# Design review of a nanobody against a Bacteroidota ketosteroid isomerase homolog

Target sequence: MKQNKLTAIVCIILFFVYGNCQAQTTTSPGLLTIKKAIENTNALYFSLFEKKDGAIVNLYTDDACLLSPNMPPISGKKALKKDFEDTFSDGKVKGVKFQTSNIYGDGNEYVTEEGTWQVFEPSGKLLDDGKYLKLWKLTKTGWKIFRDSFNSNHKSK

Starting nanobody: QVQLVESGGGLVQAGGSLRLSCAASGATDSIKYITWFRQAPGKEREFVAAVRWDDDSATYLPSVKGRFTISRDNAKNTVYLQMSSLKPEDTAVYYCGGARSFLLASLGLYDYWGQGTQVTVSS

In silico complex, binder last:
């Protein structure tokens, strides 16, 4: 009877420990540092986009892939550069803002960023908004966008 | 200034084939992203197929994948839709939509539309 009570207490303690100690991506000190680096990159993204600065492609890995709705994927920096040039020349979009909601992963080579996006006209009018998952990869020069998958909150018009 | 003109529609029996063309004219360097849509009577316009400007990668409405092939001829500023194994359900007005950037096309924000070409598939 004493042995069974001790075994039951140990099981309850282990259950509480495991139940409350899930791996949390945004609460570890290492992931908080990575989250700040990603948020700084998102701010730089907005600034480079607003300036129509081609350096924006350097925020991506060489083999990055953009996965957008109703279009074939964009694969690699050459295609990304061309698509940014077309967007800047068009001029209908002034800015793309990203807001990080969560970061997931162990922080070694890859992390996943969950977030929301907004796209604006030069007037400041919101054109569209939505959600994304971005896979970031650690490179020799820092964290870079490796895969970018997004969707819109709105039906296309 | 910029015009998109569809052609190649018509009446065809089920199992038949048609090739649609979407020719861009005017300031064509501003219309790199040309996408096929269709609209059946009483229904909403729906995406059919899109192709990359700089390579042949493409994506399709699931119900037409394997039967339709989108392609492009940059020298003619023309996008084609080869339709094979046509079904009565493919009966619609087929439109091409034009966008000046990949971002606009991705968001469904097409600024240019053709008049459409009728495709009728009889059983």
């Amino acid at each position: 009877m004493k042995q069974n009570k001790l075994t039951a207490i140990v099981c309850i303690i282990l259950f509480f420990v495991y139940g409350n100690c899930q791996a949390q991506t945004t609460t570890s000190p290492g992931l908080l540092t990575i989250k700040k680096a990603i948020e700084n990159t998102n701010a730089l993204y907005f600034s480079l986009f607003e300036k129509k600065d081609g350096a924006i492609v350097n925020l991506y890995t060489d083999d990055a892939c953009l996965l957008s709705p109703n279009m074939p994927p964009i694969s690699g920096k050459k295609a990304l550069k061309k698509d940014f040039e077309d967007t800047f020349s068009d001029g209908k979009v002034k800015g793309v803002k990203f807001q990080t909601s969560n970061i997931y992963g162990d922080g070694n080579e890859y992390v996943t960023e969950e977030g929301t996006w907004q796209v604006f006209e030069p007037s400041g009018k919101l054109l569209d908004d939505g959600k994304y998952l971005k896979l970031w990869k650690l490179t020799k020069t820092g964290w870079k966008i490796f895969r970018d998958s997004f969707n819109s909150n709105h039906k296309s018009k | 200034q910029v015009q998109l003109v569809e052609s190649g529609g018509g009446l065809v029996q089920a199992g038949g084939s048609l090739r649609l063309s979407c020719a861009a004219s005017g300031a064509t360097d501003s219309i790199k992203y040309i996408t096929w849509f269709r609209q059946a009577p009483g229904k909403e316009r729906e995406f059919v197929a899109a192709v990359r400007w700089d390579d042949d990668s493409a994506t399709y409405l699931p119900s037409v994948k394997g039967r339709f092939t989108i392609s492009r001829d940059n020298a003619k500023n023309t996008v084609y839709l080869q339709m094979s194994s046509l079904k009565p359900e493919d009966t619609a007005v087929y439109y091409c939509g034009g966008a000046r950037s990949f971002l606009l096309a991705s968001l469904g924000l097409y600024d240019y539309w053709g008049q459409g070409t009728q495709v009728t598939v009889s059983s």

The target site combined a loop from S68 to I74, an acidic helical face carrying D83, D86 and D90, and nonpolar strand residues including W117, V119 and F150. Numbering is sequential along each chain and follows no antibody scheme. Every structure and outcome here was computed, and nothing was measured.

## 1. Positions 102 and 106

The first mutant changed CDR3: F to Y at position 102 and S to A at position 106. Binder F102 lay against target L66, S68, M71, I74 and D83, while S106 hydrogen-bonded to target S68. Predicted binding was unchanged, and the starting design stayed. The tyrosine bonded to S68, possibly compensating for the lost serine hydroxyl.

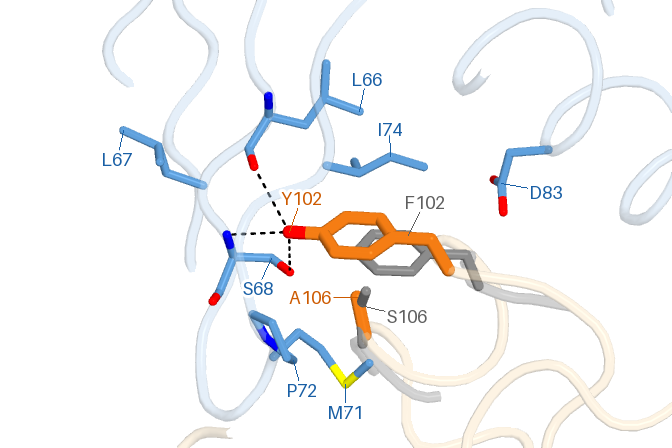
F to Y at 102 and S to A at 106 near target S68 and M71, with old side chains gray, new ones orange and target residues blue. The close-ups each come from a single predicted structure, whose polar contacts are dashed; the text goes by what most predictions agree on, which may be fewer bonds.

## 2. Position 58

A to Y at position 58 replaced a CDR2 residue that grazed target P72. The modelled interaction got weaker. Tyrosine added no packing of its own, and binder Y33 lost hydrogen bonds to target D83 and D86. Mutant 1 had tolerated part of that loss, so the cause was uncertain.

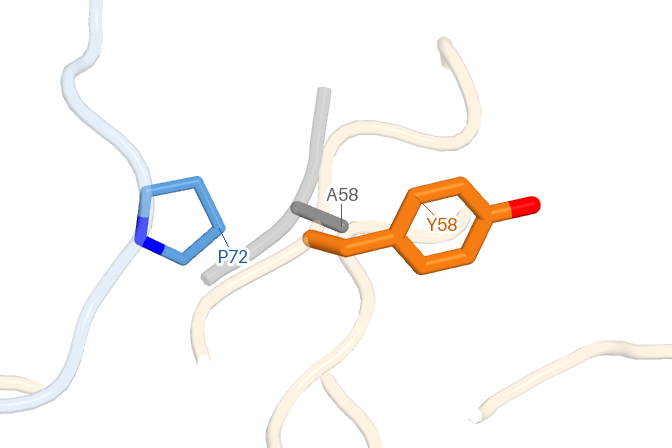
A to Y at 58, beside target P72.

## 3. Positions 51, 100 and 107

This mutant combined V to P at position 51, R to A at position 100 and L to N at position 107. The originals respectively skimmed target P72 and contacted D90 and W117. The set was predicted to be tolerated but was not kept. The asparagine added a hydrogen bond to target D128. Binder Y33 again lost its hydrogen bonds, suggesting they were dispensable.

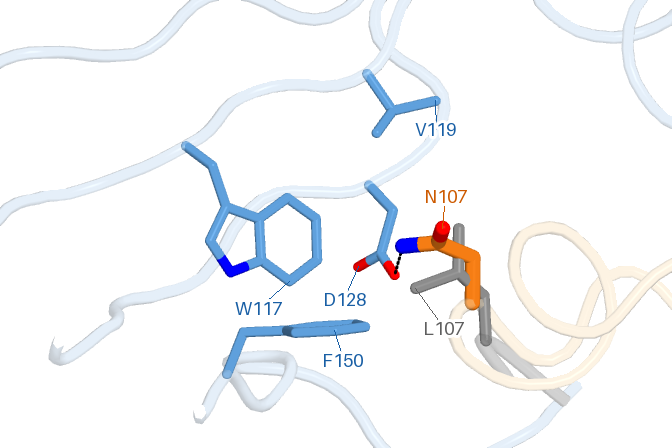
L to N at 107, near target W117 and D128.

## 4. Positions 56, 100 and 106

Next came D to G at position 56, R to K at position 100 and S to A at position 106. The aspartate had no lasting contact, the arginine met target D90, and the serine bonded to target S68. Predicted binding improved, making this the best design so far. Lysine formed a salt bridge with D90, alanine rested against target F150, and glycine stayed unengaged. Either new contact may have helped, but no replacement was isolated.

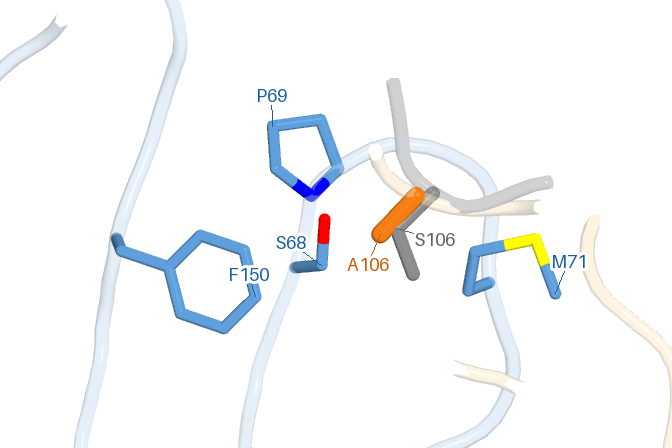
S to A at 106, near target S68 and F150.

## 5. Positions 52 and 107

R to L at position 52 accompanied L to F at position 107. Binder R52 had contacted target P72 and bonded to the P73 backbone, while L107 lay on target W117 and V119. The modelled interaction held steady, and neither was retained. The backbone bond disappeared, perhaps offset by phenylalanine extending to target V96.

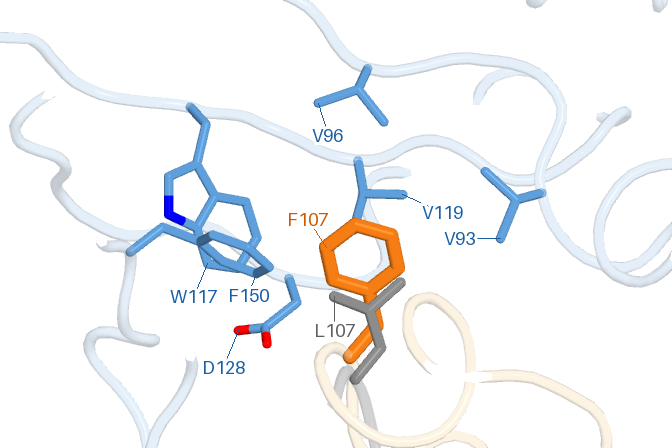
L to F at 107, among target V96, W117 and V119.

## 6. Position 104

L to K at position 104 replaced a side chain lying against target T87 and D90. It was predicted to be damaging. Lysine formed a salt bridge with D90 but also pressed against target K92. Repulsion and lost nonpolar packing may have outweighed the ion pair.

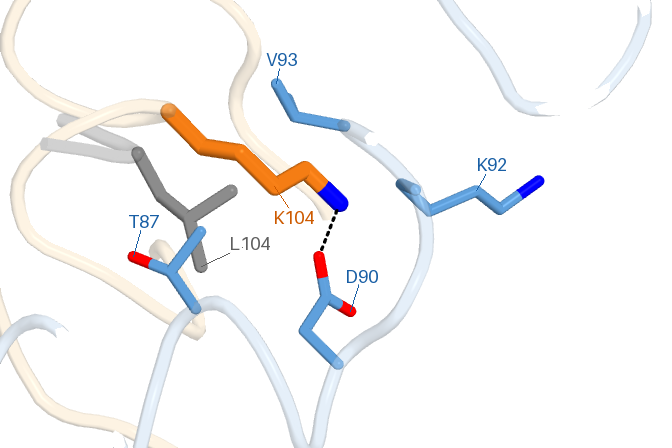
L to K at 104, near target D90 and K92.

## 7. Positions 52, 57 and 105

The replacements were R to N at position 52, S to T at position 57 and A to N at position 105. The old residues met the target loop at P72 and P73, P72, and M71, respectively. Predicted binding was reduced. Binder N52 lacked the P73 backbone bond, and K32 lost its salt bridge to target D86. Since mutant 5 tolerated the former loss, the missing bridge or a polar amide against M71 seemed likelier causes.

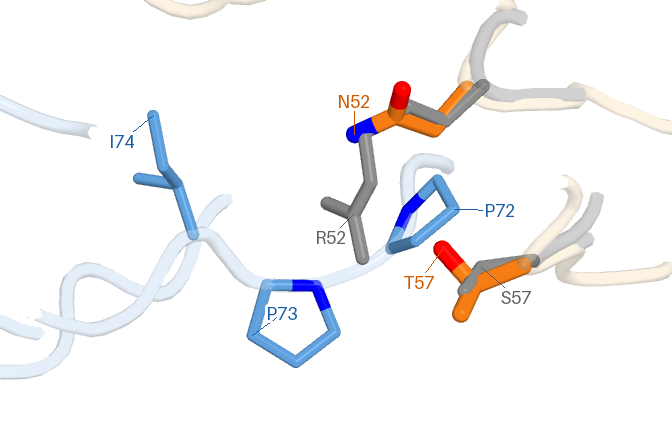
R to N at 52 and S to T at 57, beside target P72 and P73.

## 8. Position 103

L to I at position 103 altered a residue that touched target F84 and bonded through its backbone to target D83. The modelled interaction got stronger, and isoleucine was carried forward. It preserved those contacts and added target T87, suggesting that branching nearer the backbone fitted this helical surface better.

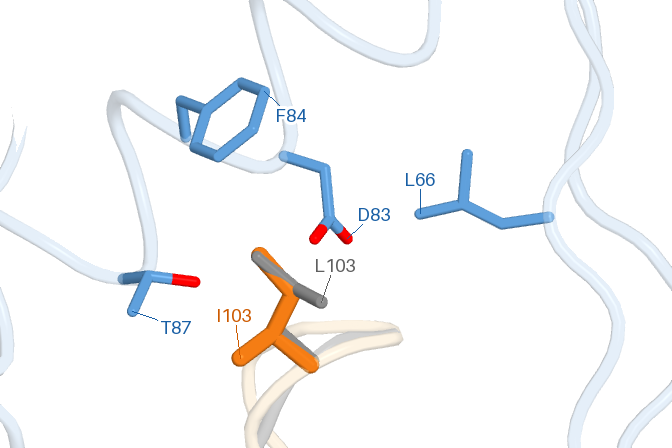
L to I at 103, near target D83, F84 and T87.

## 9. Position 103

I to H at position 103 revisited the contact with target D83, F84 and T87. Predicted binding fell below that of the best design so far. Histidine added a hydrogen bond to D83 but gave up T87, so nonpolar fit apparently mattered more.

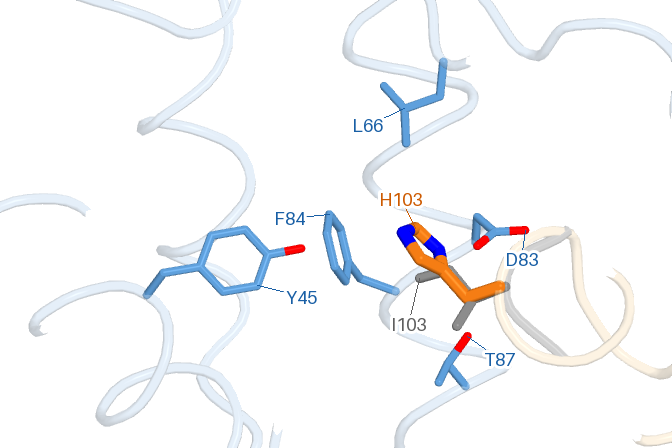
I to H at 103, near target D83, F84 and T87.

## 10. Position 102

F to E at position 102 removed a ring surrounded by target L66, S68, M71, P73, I74 and F150. The replacement was predicted to be tolerated, though it was not adopted. Glutamate packed less widely but hydrogen-bonded to S68 and kept the backbone bond to target D83. Polar bonding could apparently substitute for aromatic bulk.

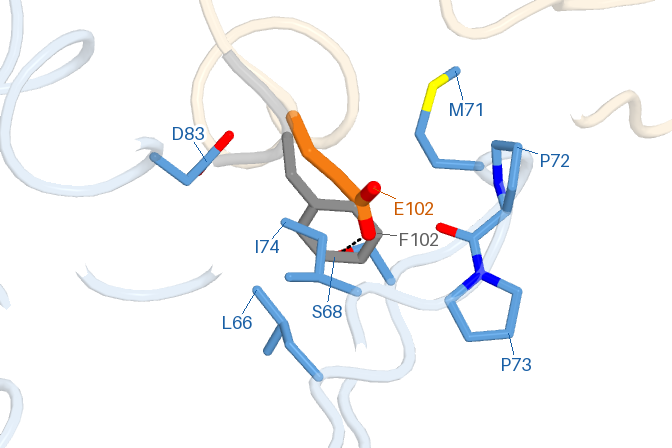
F to E at 102, among target S68, M71 and D83.

## 11. Positions 57 and 102

S to L at position 57 came with F to K at position 102. The serine had brushed target P72, and the phenylalanine had filled the pocket beside target M71. The modelled interaction became much weaker. Leucine contacted P72, lysine bonded to target S68, and binder K32 lost its bridge to target D86. Given glutamate's result, the pocket may have disfavored positive charge, although leucine could have contributed.

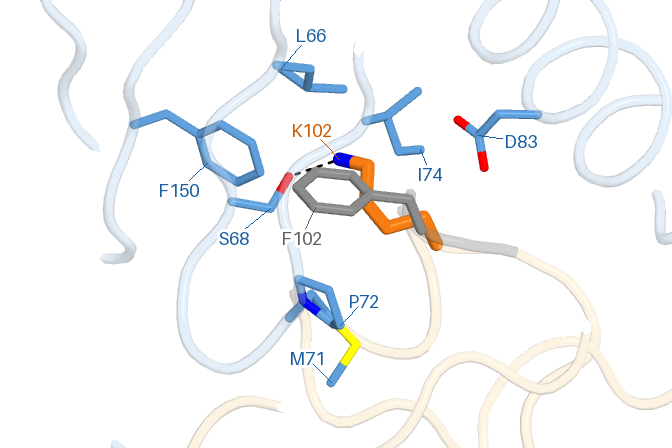
F to K at 102, among target S68, M71 and D83.

## 12. Position 57

S to T at position 57, on the fringe of target P72, was tried alone. Predicted binding was unchanged, and serine stayed. Threonine sat closer against P72 to no evident benefit, suggesting that mutant 7 suffered from its other replacements.

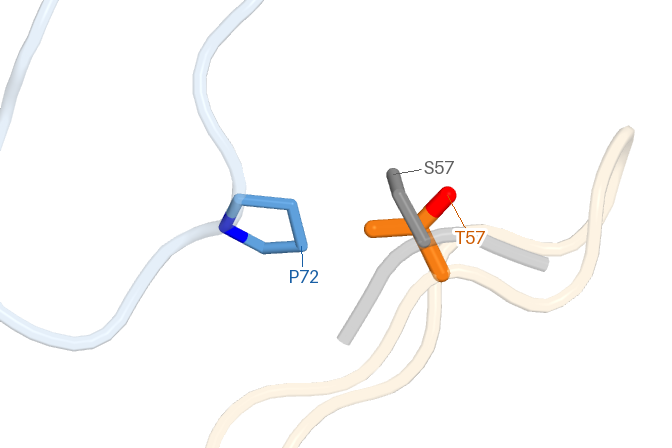
S to T at 57, beside target P72.

## 13. Positions 50, 106 and 107

This mutant carried A to H at position 50, A to F at position 106 and L to I at position 107. Binder A50 had grazed target N70 and P72, A106 met target F150, and L107 met target W117 and V119. The combination was predicted to be damaging. Histidine and phenylalanine both gained target loop contacts, while isoleucine lost W117 and binder Y33 lost target M71. The added bulk may have displaced useful packing.

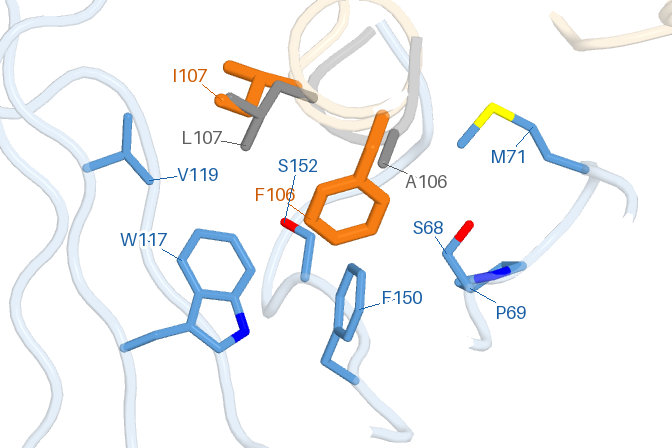
A to F at 106 and L to I at 107, near target W117, V119 and F150.

## 14. Positions 57 and 102

S to A at position 57 was paired with F to N at position 102. The old residues skimmed target P72 and occupied the pocket beside target M71, respectively. The pair was predicted to be advantageous, and both were kept. Alanine settled against P72, while asparagine hydrogen-bonded to target S68 and the P72 backbone. Its neutral amide, both donor and acceptor, plausibly suited the loop, although neither replacement was tested alone.

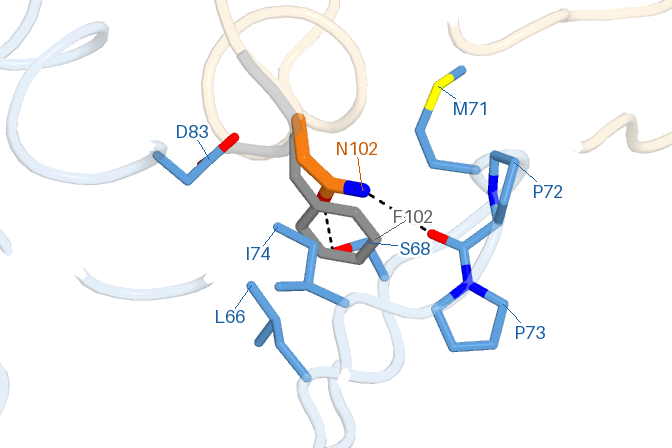
F to N at 102, among target S68, M71 and P72.

## 15. Positions 103 and 105

I to L at position 103 and A to W at position 105 changed residues contacting target F84 and M71, respectively. Predicted binding was sharply reduced. Leucine shifted to target F49 and T87, and tryptophan stayed on M71, which binder A50 no longer reached. Reversing mutant 8 probably cost something, and the large indole may have crowded the loop.

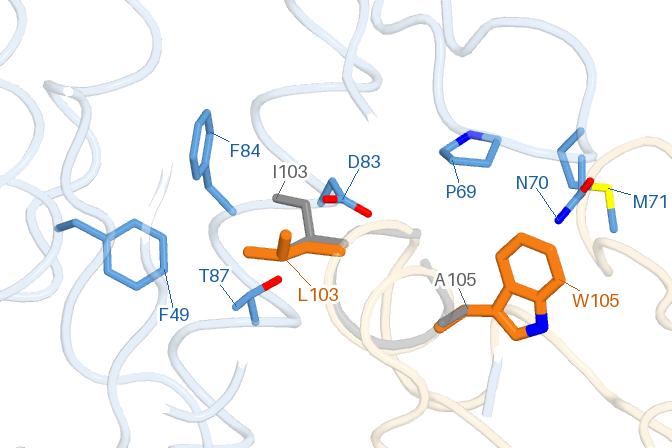
I to L at 103 and A to W at 105, near target M71, F84 and T87.

## 16. Positions 102, 103 and 105

N to R at position 102 joined I to M at position 103 and A to V at position 105. The asparagine had bonded to target S68 and P72, the isoleucine met target D83 and F84, and the alanine touched target M71. The modelled interaction weakened greatly. Arginine gained a D83 salt bridge without the P72 bond, methionine lost F84 and the backbone bond to D83, and valine remained on M71. The larger side chains probably fitted poorly together.

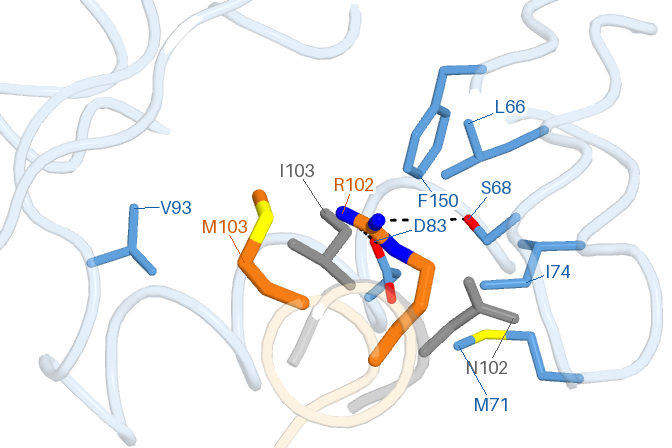
N to R at 102 and I to M at 103, near target S68, D83 and V93.

## 17. Positions 35, 101 and 102

The replacements were T to F at position 35, S to Y at position 101 and N to R at position 102. The threonine had brushed target M71, the serine bonded to target T87, and the asparagine to target S68 and P72. Together they were predicted to be severely damaging. Phenylalanine found no stable partner, tyrosine bonded to target D90 instead, and arginine again paired with target D83. Positive charge at 102 was a recurring suspect, though never isolated.

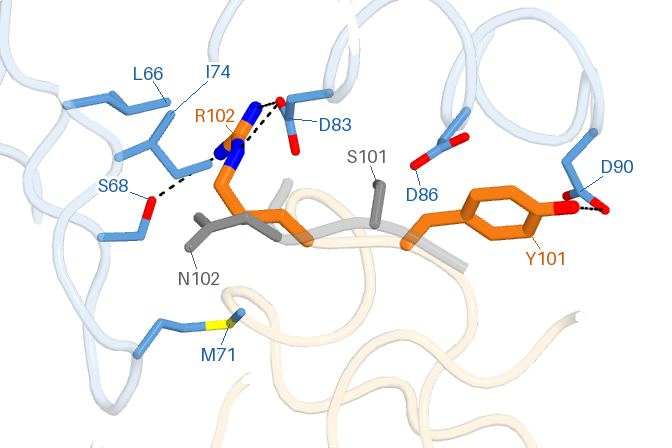
N to R at 102 and S to Y at 101, near target S68, D83 and D90.

## The final design and the target's preferences

Mutant 14 was best overall, with a confidently modelled interface and predicted binding far above the start. It carried G56, A57, K100, N102, I103 and A106.

Final nanobody: QVQLVESGGGLVQAGGSLRLSCAASGATDSIKYITWFRQAPGKEREFVAAVRWDDGAATYLPSVKGRFTISRDNAKNTVYLQMSSLKPEDTAVYYCGGAKSNILAALGLYDYWGQGTQVTVSS

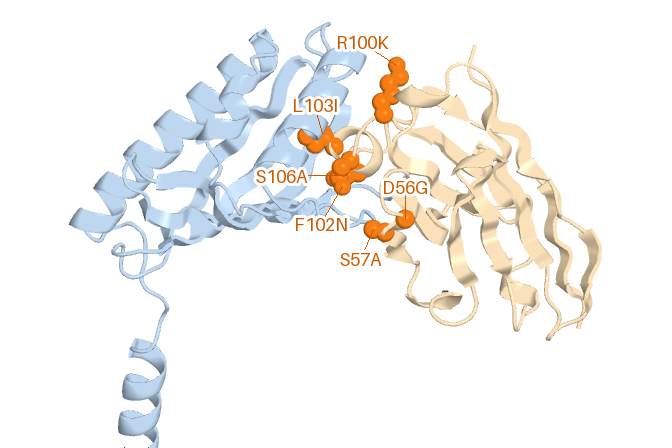
The final complex, with the target pale blue, the binder pale orange and side chains that differ from the start as orange spheres.

CDR3 carried most of the interface, supported by binder R52, A57 and T59 along the target loop. The clearest predicted preferences, from single replacements, were isoleucine over leucine or histidine at 103, against target F84, and leucine over lysine at 104. In combinations, the predictions favored lysine at 100 facing target D90, a compact neutral amide at 102 bonding to the target loop, and alanines at 105 and 106. Position 107 accepted varied side chains that maintained contact with target W117.

The predictions disfavored tyrosine at 58 and, less certainly, positive charge at 102 and bulk at 105 or 106. An added salt bridge or broader packing did not by itself ensure better predicted binding.